The target is a GUN4 domain-containing protein from cyanobacteria (Cyanophyceae), possibly a single domain of a longer chain. Its binding site is made mostly of loops, with some helical residues, and mixes aromatic side chains with charged ones. The binder is a 116-residue nanobody, numbered sequentially along its chain and not by an antibody scheme. All structures and outcomes here are computed, not measured: each variant is ranked by how a model rates its predicted interface.

Target sequence: MFQNLETLLKAGKWRNADLETWNLMLKLTKREQEGWLRLEDVKNFPRQELRKMDQLWVKYSNGKFGFSVQKQIWLELGGKLDGEYDWNTFTKLGDRVGWRKNGDWLSYNSYTFSTNALSGHLPADRMVGSDYSFLFSRL

Starting nanobody: QVQLQESGGGLVQAGGSLRLSCVASGRTFIYMFFVWFRQAPGKERKFVAAITADGISYAESVKGRFTISRDNAKNTVHLQMNSLKPEDTAVYYCHSKDLRLVEYYWGKGTQVTVSS

Structure prediction before any mutation:
Amino acid sequence: MFQNLETLLKAGKWRNADLETWNLMLKLTKREQEGWLRLEDVKNFPRQELRKMDQLWVKYSNGKFGFSVQKQIWLELGGKLDGEYDWNTFTKLGDRVGWRKNGDWLSYNSYTFSTNALSGHLPADRMVGSDYSFLFSRL
Amino acid sequence: QVQLQESGGGLVQAGGSLRLSCVASGRTFIYMFFVWFRQAPGKERKFVAAITADGISYAESVKGRFTISRDNAKNTVHLQMNSLKPEDTAVYYCHSKDLRLVEYYWGKGTQVTVSS
């Protein structure tokens, strides 16, 4: 299941690896047709598969990218893992990982798909802010 | 390109009600995340309420007074604001995120003024 993701990460194909990560998350939750995850899908996300994807991202980005890197920053900013909607902390996360610049949220094409990006920049911001507290609790 | 247009703001006495609307044009956004923010003069934008296809969230300061809803047939999100207080005075912004794409949109805002 994760061999294509690993190949892309090893080759430094960061945009393709991010898209593959999202496709895998949709597949693991049977949401390929809809193209987005419900809160329930995030709350019940398979832990072992999430950790495997994260381990691959951390390994091949030399600790720069991954859900666990984003989780660490979230916690440092005072983020909780209780599922409560904390838009202010989520906005600070966005600033810290480079999903926002100059007060504006970046579109996908404006992301930096290289190791020159800020720590935690990838995987991309593809969830509702409250979903991240649940996702991070599954790590 | 998506455009968001707010309407329904105005001047109202404390204790009164207003209903804000946000119309999304350009494409149908059944899958979009919608948020109302508000910004008082000289302050940062603050979260008010959010709605997705399967979840609603409110700021603690508006729970029980404000109700967010959506009409997918009209690509419209509403914010019903009851029991309004002078501290609710702000410009209210509609914000949206395309959950399938990493794309973000903002409206230009609508003024709500609550007199005592």
């Amino acid at each position: 299941m994760f061999q294509n993701l690993e190949t892309l990460l090893k080759a430094g194909k960061w945009r393709n690896a991010d898209l593959e990560t999202w496709n895998l998350m949709l597949k693991l939750t049977k949401r390929e047709q809809e193209g987005w995850l419900r809160l329930e899908d995030v709350k019940n996300f398979p832990r072992q598969e999430l950790r495997k994807m994260d381990q691959l991202w951390v390994k091949y980005s030399n600790g720069k990218f991954g859900f666990s890197v984003q989780k660490q920053i979230w916690l440092e900013l005072g983020g909780k893992l209780d599922g409560e909607y904390d838009w202010n902390t989520f906005t600070k996360l966005g600033d810290r990982v480079g999903w926002r610049k100059n007060g504006d949220w970046l579109s996908y094409n404006s992301y930096t798909f290289s190791t020159n990006a800020l720590s935690g920049h990838l995987p991309a911001d593809r969830m509702v802010g409250s979903d991240y507290s649940f996702l991070f609790s599954r790590l | 390109q998506v455009q968001l247009q707010e309407s329904g703001g105005g001047l109202v006495q404390a204790g009164g009600s207003l209903r804000l609307s946000c119309v999304a044009s350009g494409r149908t956004f059944i899958y979009m995340f919608f948020v109302w923010f508000r910004q008082a003069p000289g302050k940062e934008r603050k979260f008010v309420a959010a709605i997705t296809a399967d979840g609603i969230s409110y700021a603690e300061s508006v729970k029980g007074r404000f109700t967010i809803s959506r009409d997918n047939a009209k690509n419209t999100v509403h914010l019903q604001m009851n029991s309004l207080k002078p501290e609710d005075t702000a410009v209210y912004y509609c914000h949206s995120k395309d959950l399938r794409l990493v794309e973000y949109y903002w409206g230009k805002g609508t003024q709500v003024t609550v007199s005592s």

The starting design serves as the current lead. Its CDR1 and CDR2 reach the target's Trp36, Arg38, Tyr85, Trp87 and Val128, and its framework residues Phe37 and Phe47 lie against the target's Trp87. Its CDR3 meets the target around Trp36, Trp105 to Tyr111 and Asp125, where the binder's Lys97 forms a salt bridge. Every mutation is in the binder.

What does Arg100Val do in CDR3? The candidate ranks worse. Arginine rests against the target's Gly35, whereas valine only grazes Gly35 and Glu34. A short, branched side chain probably lacks the reach to cover this polar stretch.

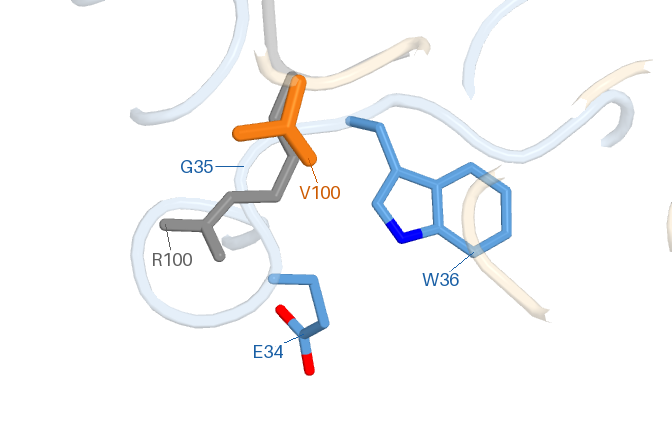
Arg100Val beside the target's Glu34, Gly35 and Trp36, with the old side chain gray, the new one orange and target residues blue. Only one of the repeated predictions is pictured each time, with dashes for its possible hydrogen bonds; the text follows the consensus of the predictions, so the two can differ.

How does Ser57Tyr fare in CDR2? It ranks about the same, and the current lead stays. Tyrosine keeps serine's contact with the target's Tyr85 and adds a hydrogen bond to its Ser130. An extra contact need not improve a design.

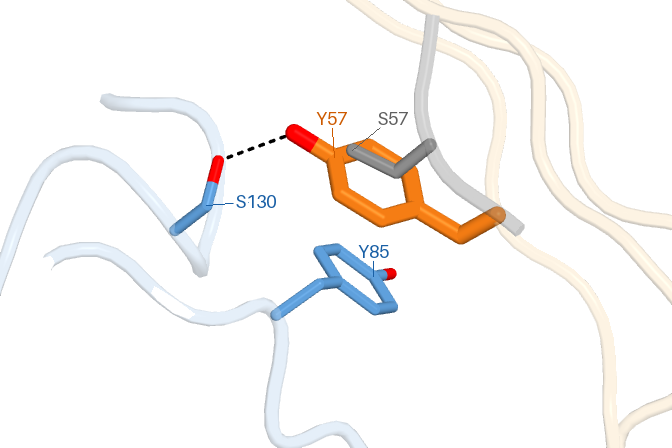
Ser57Tyr with the target's Tyr85 and Ser130.

What follows from combining Phe33Ser in CDR1 with Glu103His and Tyr104Trp in CDR3? The result ranks worse, and the model cannot place it reliably. Phe33 had touched the target's Tyr85, Trp87 and Val128, while Tyr104 lay against Trp105 and Leu106 and hydrogen-bonded to Asp125. Glu103 had only brushed the target. Losing one ring or enlarging the other could be responsible.

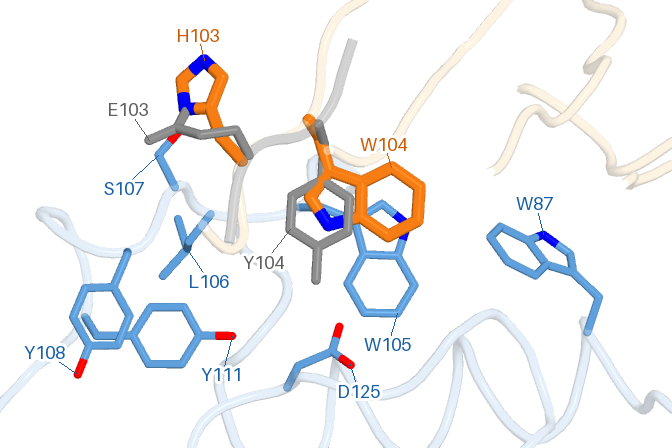
Tyr104Trp and Glu103His near the target's Trp105, Ser107, Tyr108 and Asp125.

Does pairing Ser57Phe with Val102Ile, in CDR3, change the ranking? It stays about level, so neither is kept. Phenylalanine touches the target's Tyr85, as serine did. Isoleucine preserves valine's backbone hydrogen bond with the target's Tyr108 and its packing against Tyr108, Tyr111 and Arg126, and also reaches Ala124 and Asp125. This pocket appears to have room for another carbon.

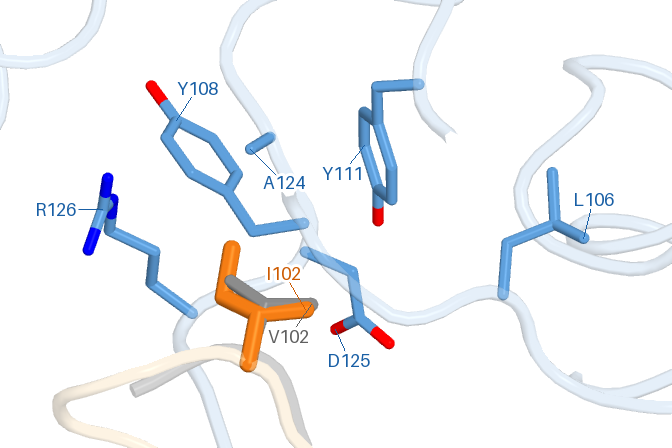
Val102Ile among the target's Tyr108, Tyr111, Ala124, Asp125 and Arg126.

What about Asp54Thr in CDR2, together with Val102Ala and Tyr104Arg? This candidate ranks worse. Threonine only skims the target's Arg38, which aspartate lay against. Alanine keeps the target's Arg126 but loses both tyrosines and the backbone hydrogen bond. Arg104 stays on the target's Trp105 and forms a salt bridge with Asp125, but gives up Leu106. The lost packing plausibly outweighs the new charge pair.

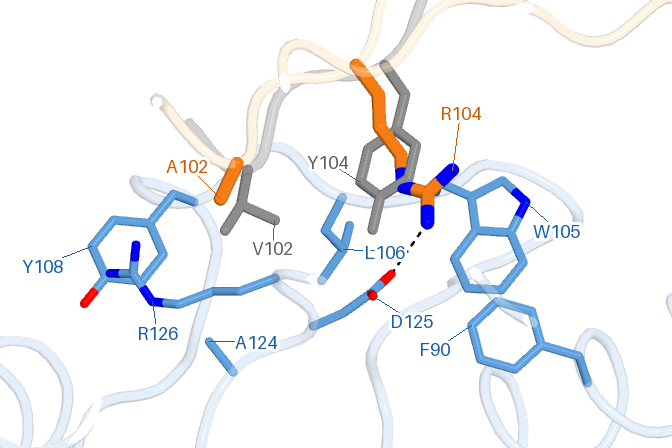
Val102Ala and Tyr104Arg with the target's Trp105, Leu106, Tyr108, Asp125 and Arg126.

Where do Asp54Phe and Glu103Tyr leave the design? It ranks far worse, with no dependable predicted pose. Both mutations replace an acid with a bulky ring. Asp54 sat against the target's positively charged Arg38 and Glu103 hardly engaged the target, so position 54 is the likelier cause, though neither is tested alone.

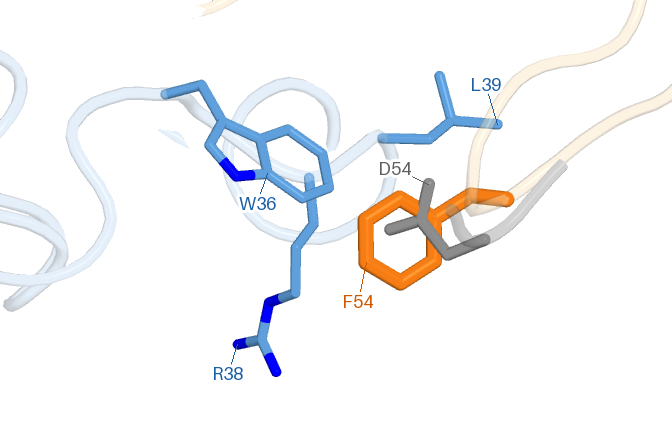
Asp54Phe near the target's Trp36, Arg38 and Leu39.

What is the effect of Val102Glu? On its own, it makes the design rank far worse and leaves its placement uncertain. Valine sat among the target's Tyr108, Tyr111 and Arg126. Even with that arginine nearby, burying a carboxylate against two aromatic rings probably costs too much in lost hydration.

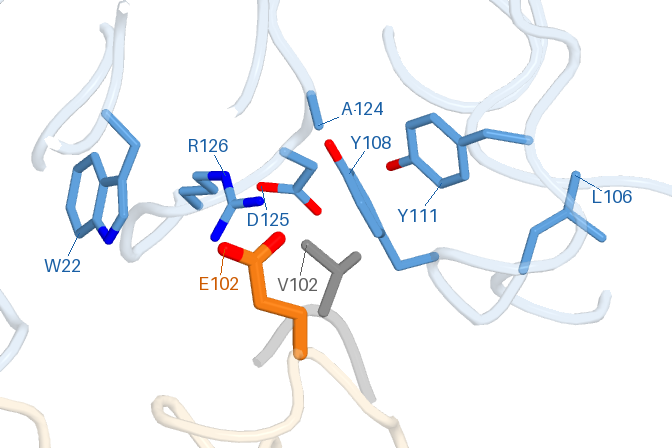
Val102Glu, laid onto the earlier design's pose, among the target's Trp22, Tyr108, Tyr111 and Arg126.

How does Arg100Ile compare with the current lead? It ranks worse, and no trustworthy pose emerges. As with valine, a branched hydrocarbon replaces the arginine that lay on the target's Gly35. The two results suggest that this spot suits a long, flexible, polar side chain.

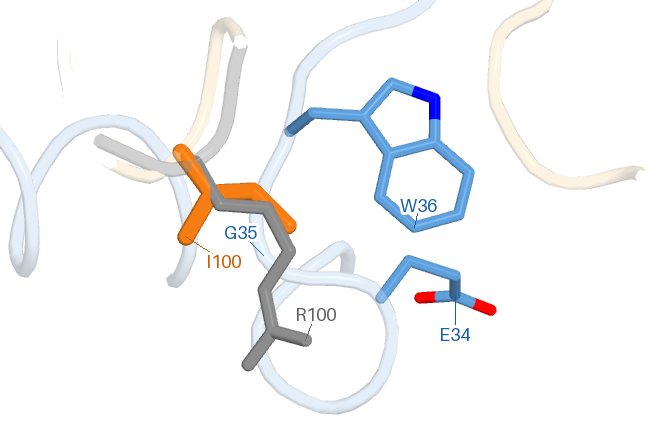
Arg100Ile beside the target's Glu34, Gly35 and Trp36.

What happens with Tyr31Gly in CDR1 plus Glu103Lys? The pair ranks worse. Tyrosine lay against the target's Trp36, which glycine scarcely reaches, and Lys103 finds no lasting partner. The binder's Tyr104 also loses the target's Leu106, although Val102 gains Asp125. Removing the ring is a plausible cause, but the charge reversal may contribute.

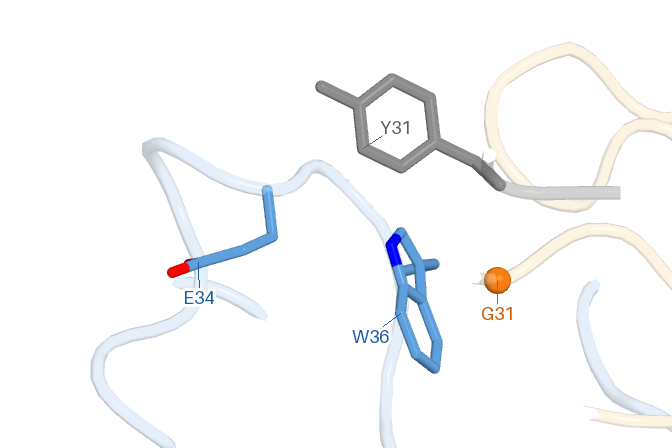
Tyr31Gly with the target's Glu34 and Trp36.

Does Ser57Asn make a difference? The ranking is essentially unchanged, and serine stays. Asparagine meets the target's Tyr85 just as serine, tyrosine and phenylalanine do, so this contact seems to ask little of the side chain.

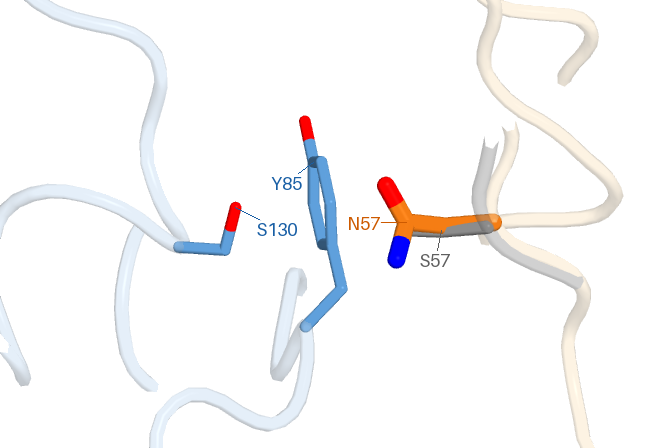
Ser57Asn with the target's Tyr85 and Ser130.

How do Phe33Leu, Ala53Ile and Asp54Val perform together? They rank worse, and the model settles on no clear pose. Leucine removes the ring beside the target's Tyr85, Trp87 and Val128. In CDR2, isoleucine may crowd the target's Trp36, where alanine fitted, and valine removes the negative charge next to Arg38. Their effects cannot be separated here.

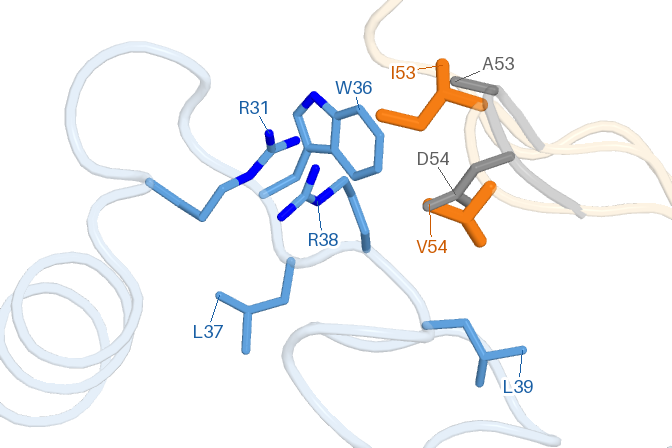
Asp54Val and Ala53Ile, laid onto the earlier design's pose, near the target's Trp36, Leu37, Arg38 and Leu39.

What comes of the CDR3 mutations His95Asn, Leu99Tyr and Tyr104Phe? The candidate ranks far worse and has no reliable pose. Leu99 had rested on the target's Trp36, and His95 had just brushed Trp105. Phenylalanine at 104 lacks the hydroxyl that could bond to the target's Asp125. Crowding and lost hydrogen bonding are both possible explanations.

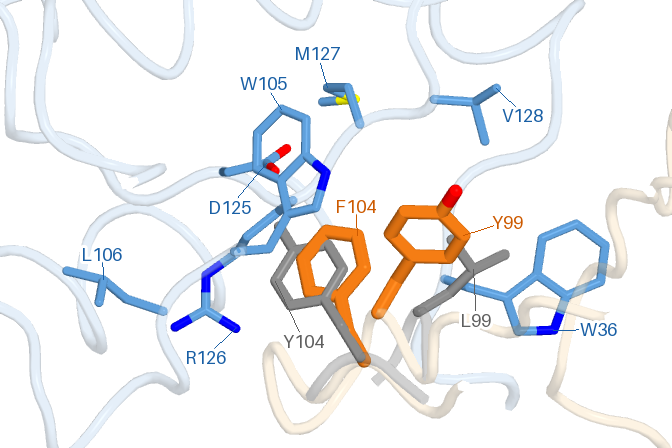
Leu99Tyr and Tyr104Phe with the target's Trp36, Trp105, Leu106 and Asp125.

And what does Leu99Tyr do by itself? It ranks worse, again without a convincing pose. The space leucine occupies beside the target's Trp36 may be too tight for a rigid ring with a polar tip. The drop is smaller than with all three mutations, suggesting that His95Asn, Tyr104Phe or both added to it.

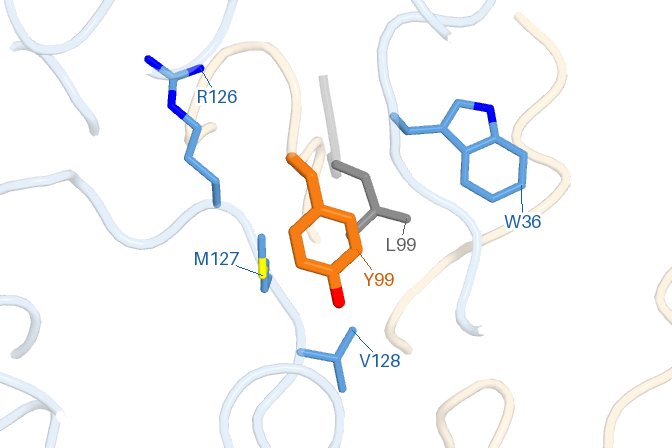
Leu99Tyr near the target's Trp36, Arg126, Met127 and Val128.

What results from Ile30Asp in CDR1, combined with Val102Ile and Tyr104His? This candidate ranks better and becomes the current lead, carrying all three forward. Asp30 touches the target's Trp36, where isoleucine had no stable contact. Ile102 again extends to the target's Ala124 and Asp125, while His104 keeps Trp105 but lets go of Leu106 and Asp125. The binder's Leu99 gains the target's Val128, and its Glu103 hydrogen-bonds to Ser107. Val102Ile brought no gain alongside Ser57Phe, so the other mutations or the combination may be responsible.

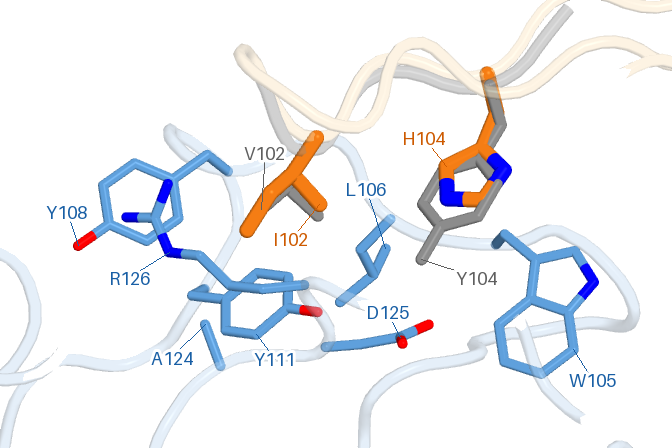
Val102Ile and Tyr104His with the target's Trp105, Tyr108, Tyr111, Ala124 and Asp125.

What does Gly55Arg do in CDR2? It ranks better and is kept in the current lead. Glycine made no lasting contact. Arginine lies along the target's Arg38, Leu39 and Val128, hydrogen-bonds to the backbone of Leu37 and forms a salt bridge with Asp131. Its long stem and charged tip seem well matched to a hydrophobic patch with an acid beside it. The gain comes even though the binder's Phe33 and Val35 lose the target's Trp87, and Glu103 loses its bond to Ser107.

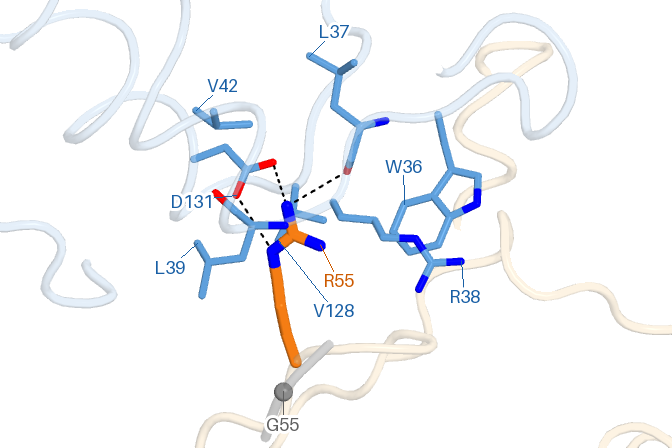
Gly55Arg with the target's Leu37, Arg38, Leu39, Val128 and Asp131.

How does Phe33Leu fare with Leu101Ile, in CDR3? The design ranks better, and both join the current lead. Phe33 by now contacts only the target's Val128, which leucine merely grazes, and position 101 touches the target only lightly before and after. The binder's His104 gains hydrogen bonds to the target's Leu106 backbone and to Ser107, while Leu99 loses Met127. The mutated residues' own contacts do not explain the gain, which may reflect a small shift in the loops.

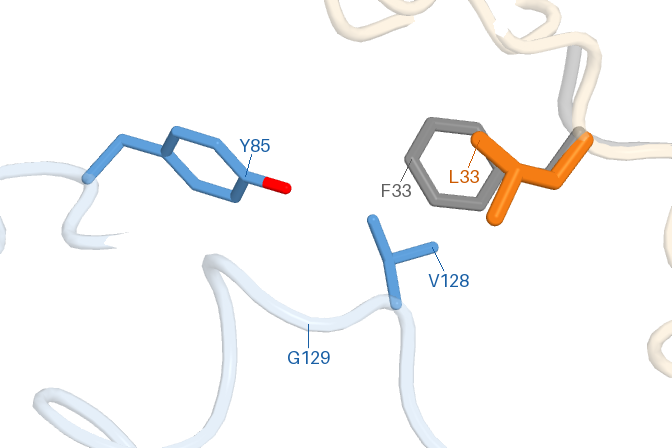
Phe33Leu near the target's Tyr85, Val128 and Gly129.

What if Phe29Ile in CDR1, Ser57Asn and His104Tyr are made together? The candidate ranks about the same and is set aside. Position 29 has no firm contact either way, and Asn57 keeps the target's Tyr85. Tyr104 trades histidine's hydrogen bonds for packing against the target's Leu106 and Ser107 while retaining Trp105, apparently an even exchange.

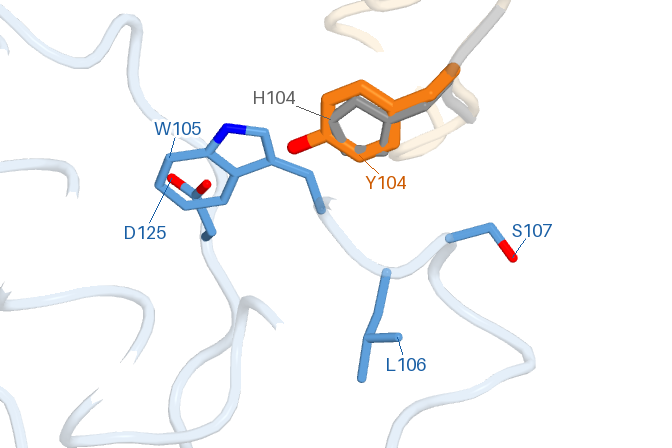
His104Tyr with the target's Trp105, Leu106, Ser107 and Asp125.

Where does His104Tyr rank when joined by Tyr31His and Phe34Met in CDR1? It comes out about level, leaving the current lead in place. His31 keeps a ring against the target's Trp36, and position 34 remains out of steady contact. Tyr104 again gives up histidine's hydrogen bonds and lies against the target's Trp105 and Leu106. The binder's Arg100 gains a hydrogen bond to the backbone of the target's Glu34, with no net benefit.

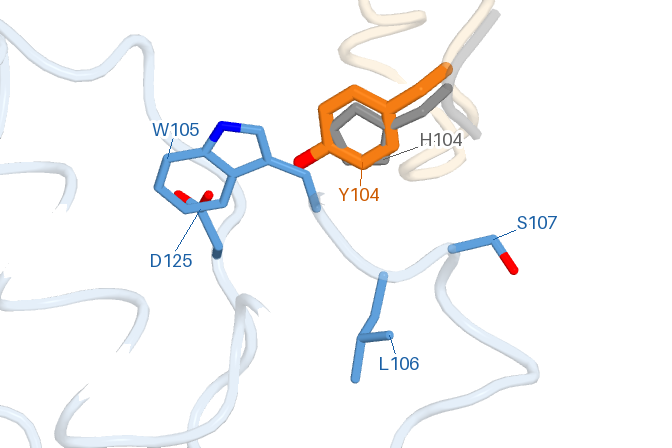
His104Tyr beside the target's Trp105, Leu106, Ser107 and Asp125.

The best design overall carries Ile30Asp, Phe33Leu, Gly55Arg, Leu101Ile, Val102Ile and Tyr104His. It ranks far better than the start, and its interface is predicted with confidence.

Final nanobody: QVQLQESGGGLVQAGGSLRLSCVASGRTFDYMLFVWFRQAPGKERKFVAAITADRISYAESVKGRFTISRDNAKNTVHLQMNSLKPEDTAVYYCHSKDLRIIEHYWGKGTQVTVSS

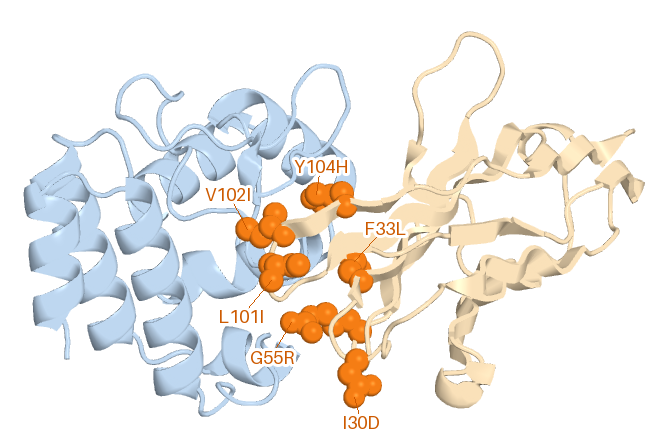
The final complex, with the target pale blue, the binder pale orange and the side chains that differ from the start as orange spheres.

Against this target, the predictions favor a CDR3 with valine or isoleucine at 102, set against the target's Tyr108, Tyr111 and Arg126 and bonded to the Tyr108 backbone. They favor leucine at 99 beside the target's Trp36, arginine at 100 beside Gly35, and histidine or tyrosine at 104 against Trp105. The binder's Lys97 salt bridge to the target's Asp125 and its framework phenylalanines on Trp87 persist, though they are never varied.

In CDR2, the clearest predicted gain comes from arginine at 55, reaching the target's Asp131. Aspartate at 54 beside the target's Arg38, alanine at 53 and a ring at 31 beside Trp36 also look worth keeping, although the evidence comes from combined mutations. Position 57 tolerates small polar and aromatic residues alike. The predictions argue most directly against glutamate at 102, tyrosine at 99, and valine or isoleucine at 100.